Researcher: The target is a bacterial rhodanese domain-containing protein. Its site combines a helical stretch with neighboring loops, and the binder is an 86-residue minibinder.

Target: MSHTPARPPAEGYAGDVSPEQAWAWVQAGEAVLIDVRSDAEREWVGYVPGAIGLAWKQWPGMTLNPAFDTGLQAAASAAPDKKLVLLCRSGVRSIAAARRATELGLSAYNILEGFEGDADAQGHRGRLGGWRYRGLPWKQY

Starting binder: PAEELRRRFRRWFRRLLRSRQSRLSRRFVRFFRRNGRAAPRRFRREDWDEFEARFRAEGGETEDDQDELRLLREFMRYYLQLQRAA

Co-folded model of the target and the binder:
Amino acid sequence: MSHTPARPPAEGYAGDVSPEQAWAWVQAGEAVLIDVRSDAEREWVGYVPGAIGLAWKQWPGMTLNPAFDTGLQAAASAAPDKKLVLLCRSGVRSIAAARRATELGLSAYNILEGFEGDADAQGHRGRLGGWRYRGLPWKQY
Amino acid sequence: PAEELRRRFRRWFRRLLRSRQSRLSRRFVRFFRRNGRAAPRRFRREDWDEFEARFRAEGGETEDDQDELRLLREFMRYYLQLQRAA
């Protein structure tokens, strides 16, 4: 059974966008891509070149990043006319981060499906959706 | 290459040992200390497999637990690469 695209309504943040729409905005100079995965994920799993890394939670512990607010405000200030688009593993953590942006007086979109996408019935990510599955640019160290 | 990998490993190893907020970190510190003084230099693959198996058997099923275990596997990969390069 494929992962259903149905999602809850966007509440408390700017909205949801597909990976393709987010990338289109970035390519047009209309958005700043912010990867809110842990820095371990960016280092060990892969990353999007040009994205700002700003973890919502950090490994080990998966505890909230105390520098998140300041980092987000800095990113917004550096690009005041651009949308903020937030990328996580599967599109779940980035909702929390986008809601935090609203609490800070900022506007941020959640990128559906995230970098790796949801796991399939065999526990493999990248087969149902995600930045990588969609063929968008990414690299590994 | 090998020096860069060693530097990255030491940074992550230090972070893992200093973290007290997760079952992974607390169990890793306990497991690590059972092998003697502060920093055993040569955990074998079997030692890591045993640690992972125990953590999996005792761990919960939350997304945070899954993320912890997944990233532990990537950390072990770095460590085993260092042993082969040495």

Modeller: All structures and outcomes here are computed, and none has experimental support. Each round is compared with the template, the best design so far.

Researcher: The first round makes Q21M, Q66K and E74F. The binder's loop residue Gln21 touches target Thr63. In its fourth helix, Gln66 has no stable partner and Glu74 rests on target Trp44.

Modeller: Predicted affinity is about the same, so the template stays. Phe74 covers the target's Trp44 and Val45, while Met21 only grazes its Pro60 and Gly61, and Lys66 finds no partner. Small gains and losses may cancel.

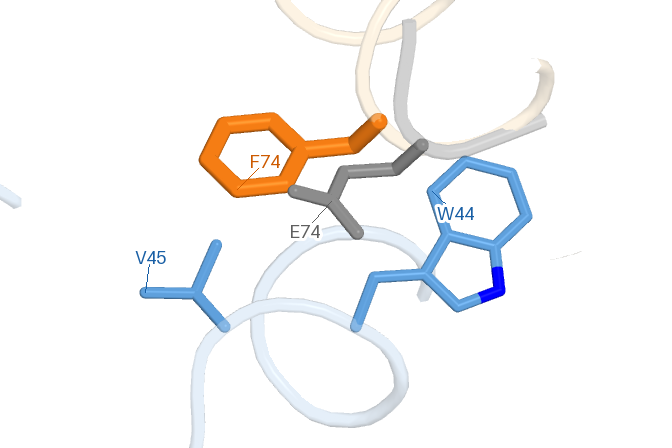
E74F beside target Trp44 and Val45, with the old side chain gray, the new one orange and target residues blue. The close-ups each come from a single predicted structure, whose polar contacts are dashed; some don't hold up in repeat predictions, and the text doesn't count them.

Researcher: What about S25D, D67A and L71V? Binder Ser25, in the second helix, grazes target Pro60. In the fourth, Asp67 touches the target's Met62 and pairs with its Arg89 near Glu41, while Leu71 contacts its Ala40, Glu41, Trp44 and Trp59.

Modeller: The set is computed to be strongly unfavorable, with no reliable pose. Shrinking two interface side chains together may leave too little packing, but no single mutation can be blamed.

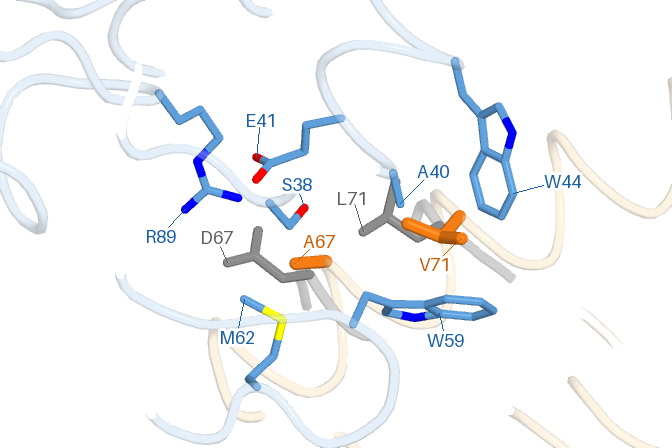
L71V and D67A overlaid on the template's pose, near target Glu41, Trp59, Met62 and Arg89.

Researcher: And R8Y, L16Y and D67F? In the binder's first helix, Arg8 pairs with target Glu43, and Leu16 lies on target Trp59 and Pro60. Binder Asp67 still pairs with target Arg89.

Modeller: Predicted affinity is far lower, and the binder's placement is uncertain. The aromatic rings may crowd the site, and the lost salt bridges may also matter.

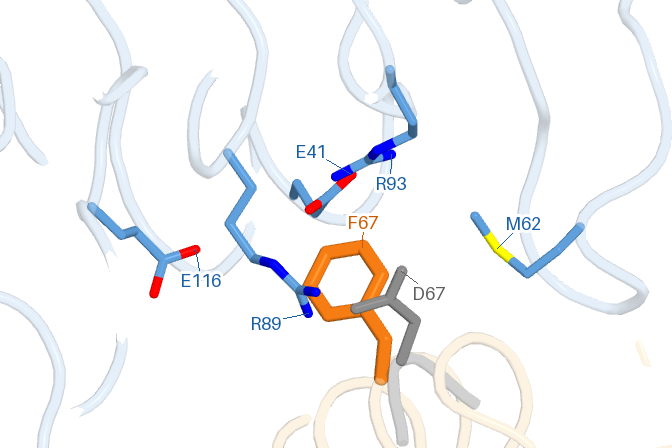
D67F overlaid on the template's pose, near target Glu41, Met62, Arg89 and Arg93.

Researcher: What does D67I do alone? The binder's aspartate sits among the target's Glu41, Met62 and Arg89.

Modeller: It is computed to be favorable and becomes the template. Ile67 packs against the target's Glu41, Met62, Arg89 and Arg93. Even charged side chains have hydrocarbon stretches to pack on, and removing the repulsion with Glu41 probably helps. Binder Leu5 and Phe9 also reach target Trp44, and binder Arg8 reaches target Tyr141, though binder Glu68 loses a backbone hydrogen bond to target Trp59.

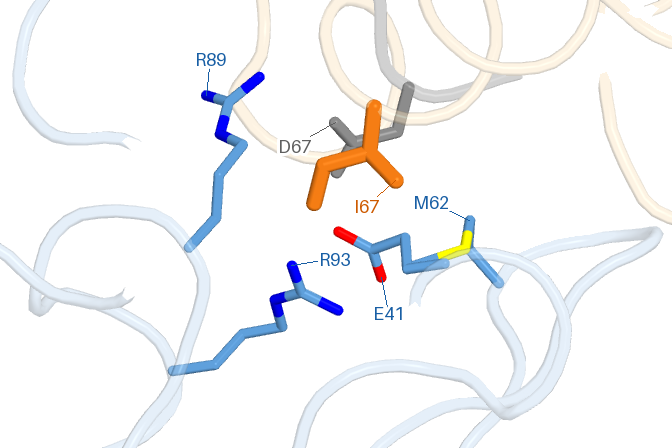
D67I among target Glu41, Met62, Arg89 and Arg93.

Researcher: Next come E68R, R70L and F75D, in the binder's fourth helix. Glu68 touches target Trp59 and Met62, Arg70 pairs with target Glu116, and Phe75 contacts target Trp44 and Trp59.

Modeller: Predicted affinity is much lower, and no dependable pose emerges. Reversing a charge, removing a salt bridge and putting an acid against tryptophans are all plausible causes.

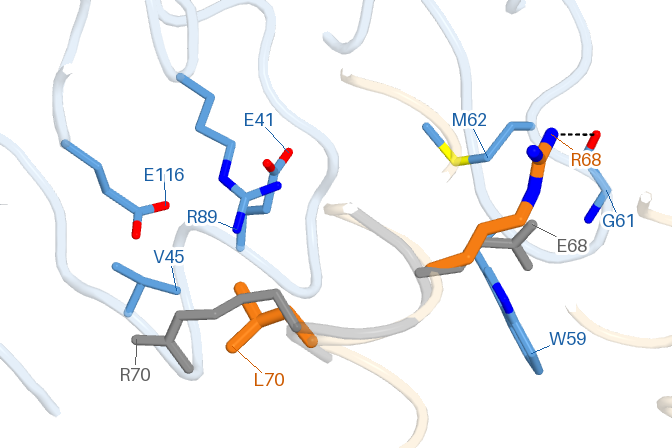
R70L and E68R near target Val45, Trp59, Met62 and Glu116.

Researcher: What about L82I? Binder Leu82, late in that helix, has no lasting target contact.

Modeller: The swap is computed to be neutral and is not kept. Ile82 also stays clear of the target, which probably explains it.

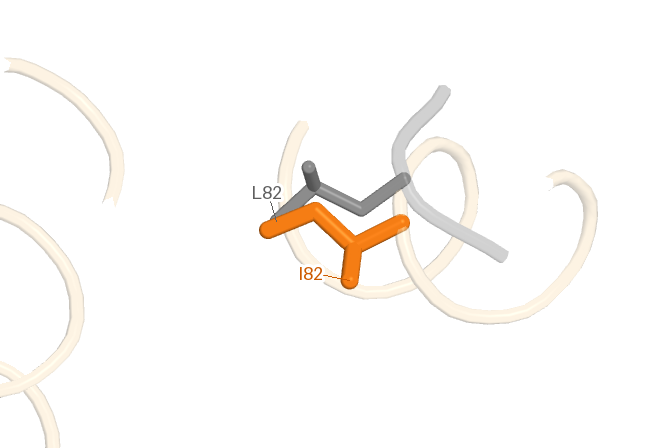
L82I, with no target residue close enough to draw.

Researcher: How do Q21N, I67M and L71T fare? Binder Gln21 brushes target Gly61 and Thr63. Ile67 lies among the target's Glu41, Met62, Arg89 and Arg93, and Leu71 against its Ala40, Glu41 and Trp59.

Modeller: Together they are computed to be very unfavorable. Asn21 changes little, but Met67 and Thr71 both lose target Glu41, and Met67 also loses target Arg89. Thinner packing and a hydroxyl against a largely nonpolar patch could both contribute.

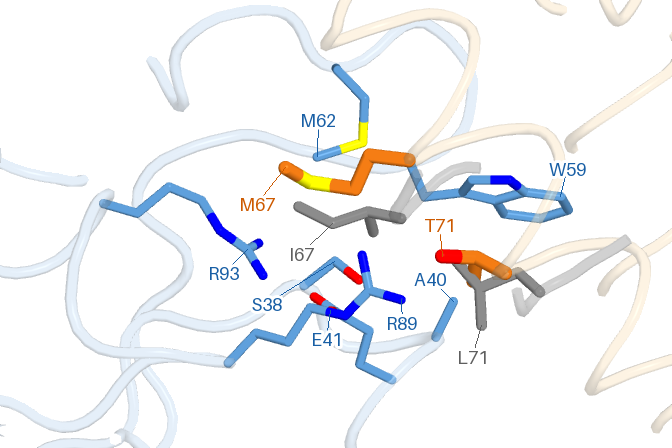
L71T and I67M near target Ala40, Glu41, Trp59, Met62 and Arg93.

Researcher: And L72D? Binder Leu72, in the fourth helix, rests against target Trp59.

Modeller: Predicted affinity is sharply lower. Asp72 hydrogen-bonds to that tryptophan, but the binder's Leu5 and Phe9 lose target Trp44, and its Arg8 loses target Tyr141. One hydrogen bond probably cannot repay stripping water from a charge and giving up nonpolar packing.

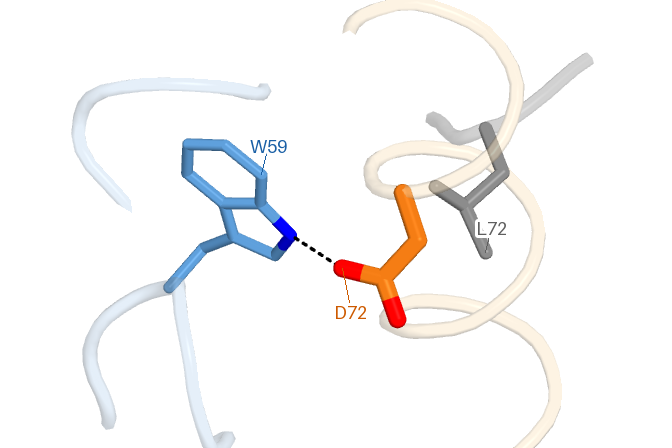
L72D beside target Trp59.

Researcher: Consider A39P, W48F and L71V. The binder's Ala39, in a loop, and Trp48, in the third helix, have no regular target partners. Its Leu71 touches the target's Ala40, Glu41 and Trp59.

Modeller: Predicted affinity is higher, and all three enter the template. Val71 keeps those partners, Pro39 and Phe48 stay off the target, and binder Glu74 now packs on target Trp44. The contacts don't clearly explain the gain. Valine is evidently acceptable here, so it need not have caused the second round's loss.

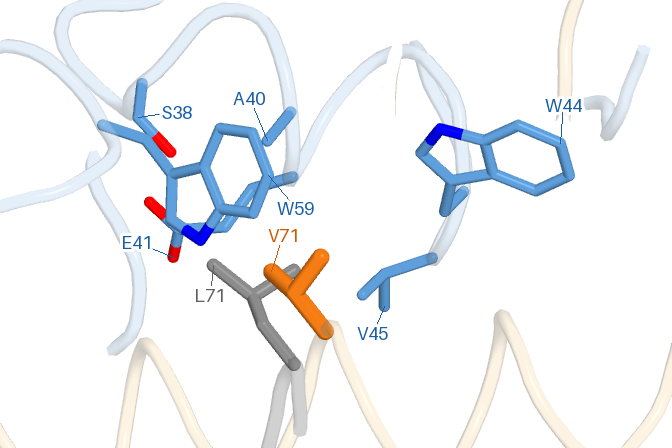
L71V near target Ala40, Glu41, Trp44 and Trp59.

Researcher: What about E68Q? Binder Glu68 now lies against the target's Pro60 and Met62 and hydrogen-bonds to its Gly61 backbone.

Modeller: This is computed to be strongly unfavorable, leaving the pose uncertain. Glutamine is nearly the same size, so the charge probably matters: a carboxylate accepts backbone hydrogen bonds more strongly than an amide.

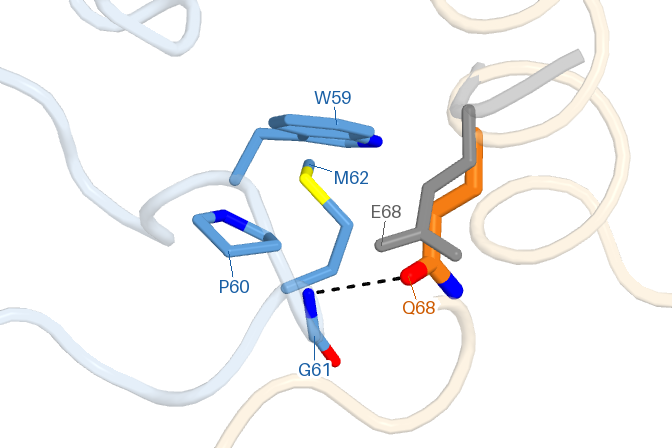
E68Q beside target Trp59, Pro60, Gly61 and Met62.

Researcher: And L16A, where the binder's leucine lies on target Trp59?

Modeller: Predicted affinity is much lower. Ala16 still touches the ring, but a methyl group presumably covers too little of it. A new contact between binder Arg8 and target Trp44 does not compensate.

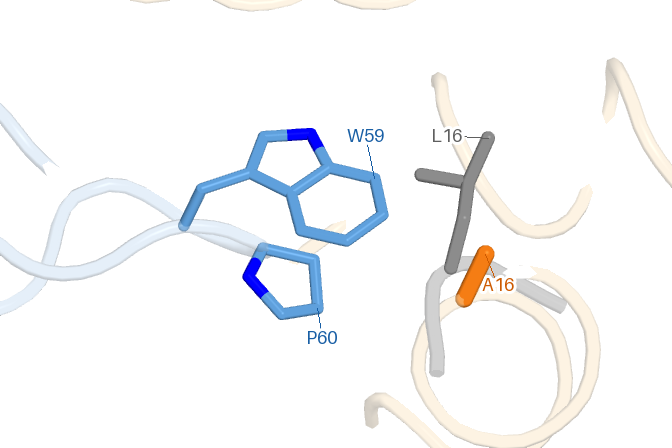
L16A beside target Trp59 and Pro60.

Researcher: What does I67E do? The binder's isoleucine packs against the target's Glu41, Met62, Arg89 and Arg93.

Modeller: It is computed to be unfavorable. Glu67 forms salt bridges with both arginines, but loses Met62 and brings negative charge near Glu41. As with the original aspartate, ion pairing seems worth less here than nonpolar packing.

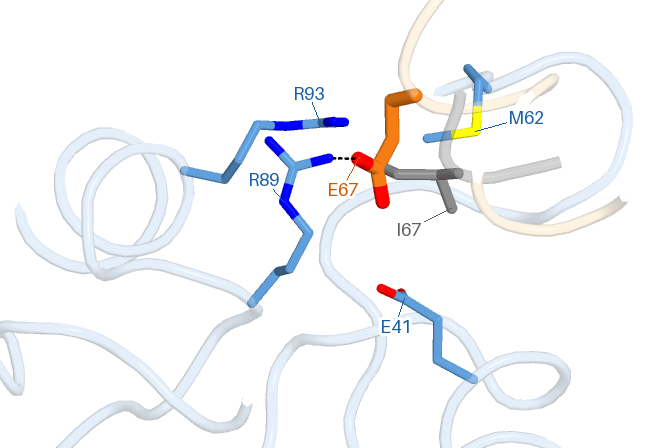
I67E among target Glu41, Met62, Arg89 and Arg93.

Researcher: How about Q66E? Binder Gln66 just skims target Arg89.

Modeller: Predicted affinity is essentially unchanged, so the template stands. Glu66 also only skims the arginine and forms no salt bridge, which may be why the charge adds nothing.

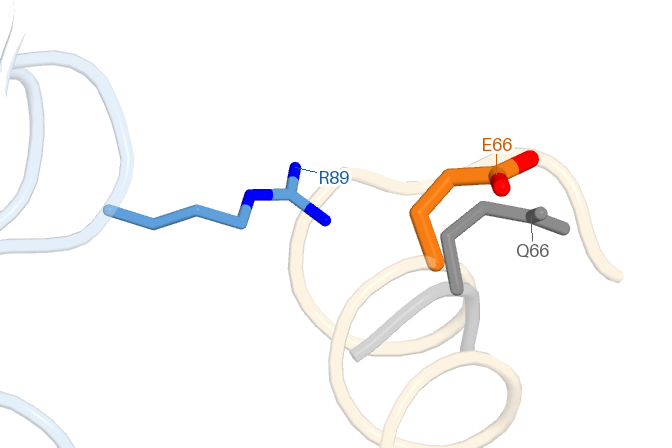
Q66E near target Arg89.

Researcher: And I67R, replacing the binder's isoleucine between target Glu41, Met62, Arg89 and Arg93?

Modeller: That is computed to be highly unfavorable, with no trustworthy placement. A long, positive side chain probably crowds and repels the target's arginines.

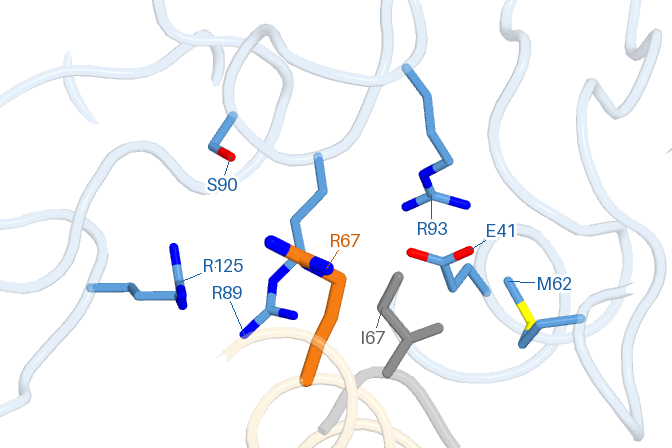
I67R overlaid on the template's pose, near target Glu41, Arg89, Arg93 and Arg125.

Researcher: Take F9M, S19E and Q21L. Binder Phe9, in the first helix, brushes target Trp44. In the following loop, Ser19 rests on target Pro60 and Gln21 grazes target Thr63.

Modeller: Predicted affinity is far lower, and the pose is unresolved. Losing the ring or placing a larger, charged residue against the proline could be responsible, but the effects cannot be separated.

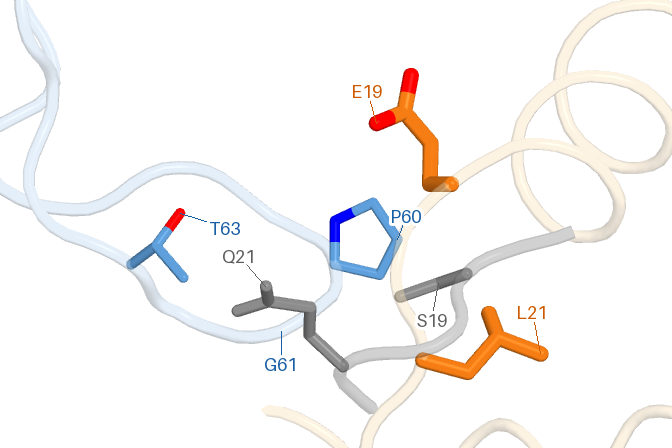
S19E and Q21L overlaid on the template's pose, near target Pro60, Gly61 and Thr63.

Researcher: What about W12T, Q66D and F75L? Binder Trp12, in the first helix, spans the target's Asp39, Ala40, Glu43, Trp44 and Trp59. Gln66 skims target Arg89, and Phe75 touches both target tryptophans.

Modeller: The combination is computed to be favorable and becomes the template. Thr12 touches both tryptophans and hydrogen-bonds to Trp44, while Leu75 keeps only Trp44. Asp66 forms salt bridges with target Arg89 and Arg125, which glutamate did not. The new polar bonds may outweigh the lost bulk, though no mutation can take sole credit.

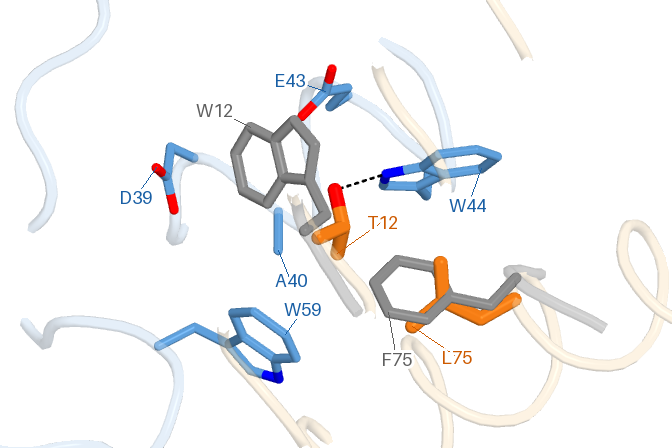
W12T and F75L near target Asp39, Ala40, Glu43, Trp44 and Trp59.

Researcher: Now D64H, E68D and R70I, in the binder's fourth helix. Asp64 pairs with target Lys57, Glu68 hydrogen-bonds to the backbone of target Gly61, and Arg70 pairs with target Glu116.

Modeller: Predicted affinity is much lower. His64 and Ile70 give up those salt bridges, and Asp68 hydrogen-bonds to target Trp59 instead, perhaps too short to reach Gly61. Binder Arg15 also loses target Asp39. These lost polar links probably add up.

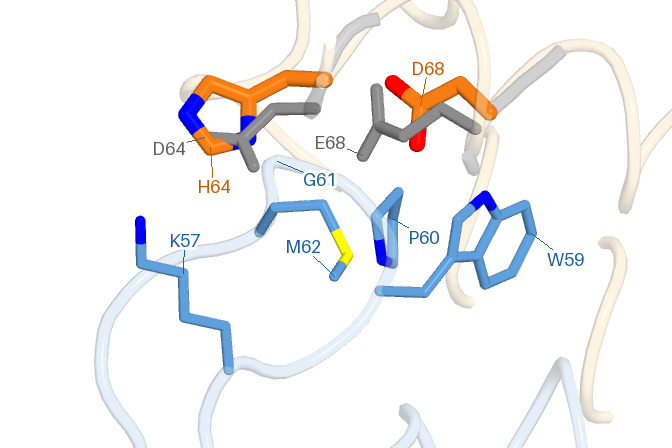
E68D and D64H near target Lys57, Trp59, Gly61 and Met62.

Researcher: And F13M, L16A and S22T? In the binder, first-helix Phe13 has no stable target contact, Leu16 lies on target Trp59, and loop residue Ser22 touches target Pro60.

Modeller: They are computed to be strongly unfavorable. Met13 stays off the target, Ala16 still meets target Trp59, and Thr22 only brushes target Gly61. Binder Arg15 loses the target's Asp39 and its packing on Trp59. L16A was costly alone, so it is the likeliest contributor.

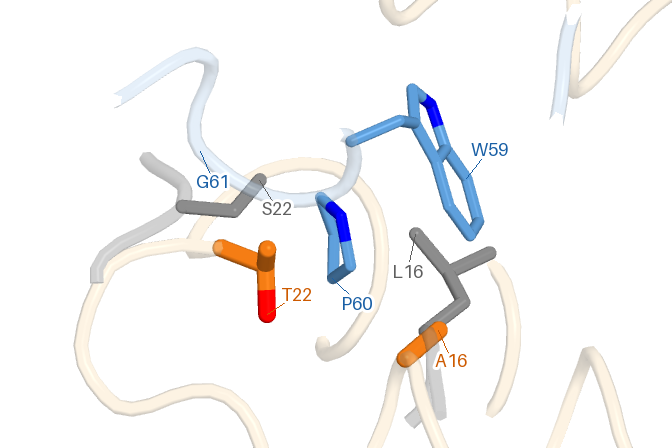
S22T and L16A near target Trp59, Pro60 and Gly61.

Researcher: What about F9Q? Binder Phe9 now packs against target Trp44.

Modeller: Predicted affinity is far lower. Gln9 keeps that contact, but binder Arg8 loses target Tyr141. A polar amide probably suits the tryptophan less than a phenyl ring does, and may support the binder's fold less well.

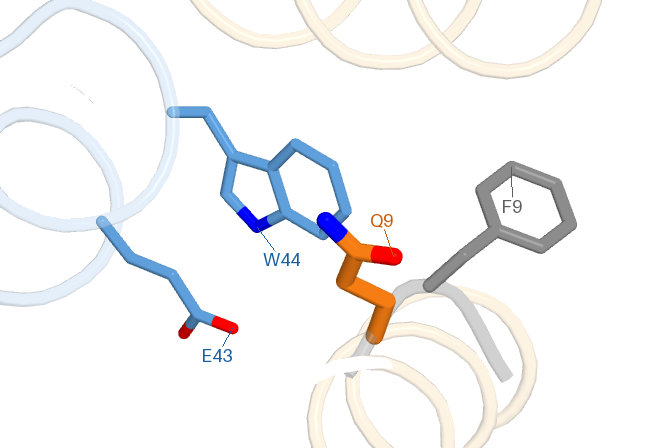
F9Q near target Glu43 and Trp44.

Researcher: Which design is best overall?

Modeller: It is the one carrying W12T, A39P, W48F, Q66D, D67I, L71V and F75L. Its predicted affinity is far higher than the starting binder's, and its interface is modelled with confidence.

Final binder: PAEELRRRFRRTFRRLLRSRQSRLSRRFVRFFRRNGRAPPRRFRREDFDEFEARFRAEGGETEDDDIELRVLRELMRYYLQLQRAA

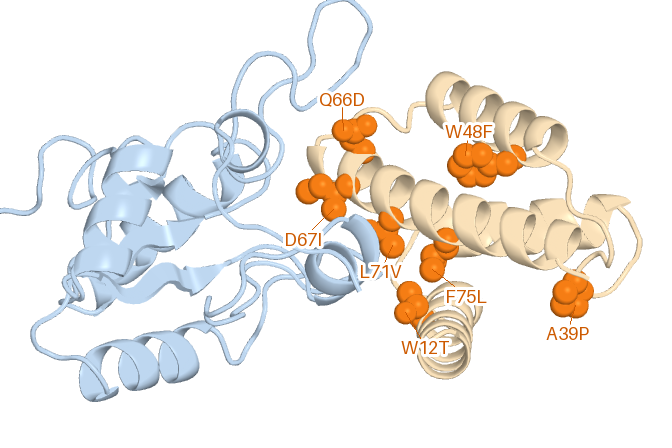
The final complex, with the target pale blue, the binder pale orange and side chains that differ from the start as orange spheres.

Researcher: What does this target want from a binder?

Modeller: The predictions favor nonpolar cover for the target's Trp44 and Trp59, supplied by the binder's Phe9, Leu16, Val71 and Leu75, with Leu72 retained. Binder position 12 can be as small as threonine, at least alongside its companion mutations. At binder position 67, they favor isoleucine over either charge. At 68, they favor glutamate, which reaches the backbone of target Gly61.

Around that core, the best model pairs binder Arg8, Arg15 and Arg70 with target Glu43, Asp39 and Glu116, respectively. It also pairs binder Asp64 with target Lys57, and binder Asp66 with target Arg89 and Arg125, though none of these pairs is shown to be essential alone. The predictions argue against glutamine at binder position 9 or 68, alanine at 16, aspartate at 72 and, most of all among the single changes at 67, arginine.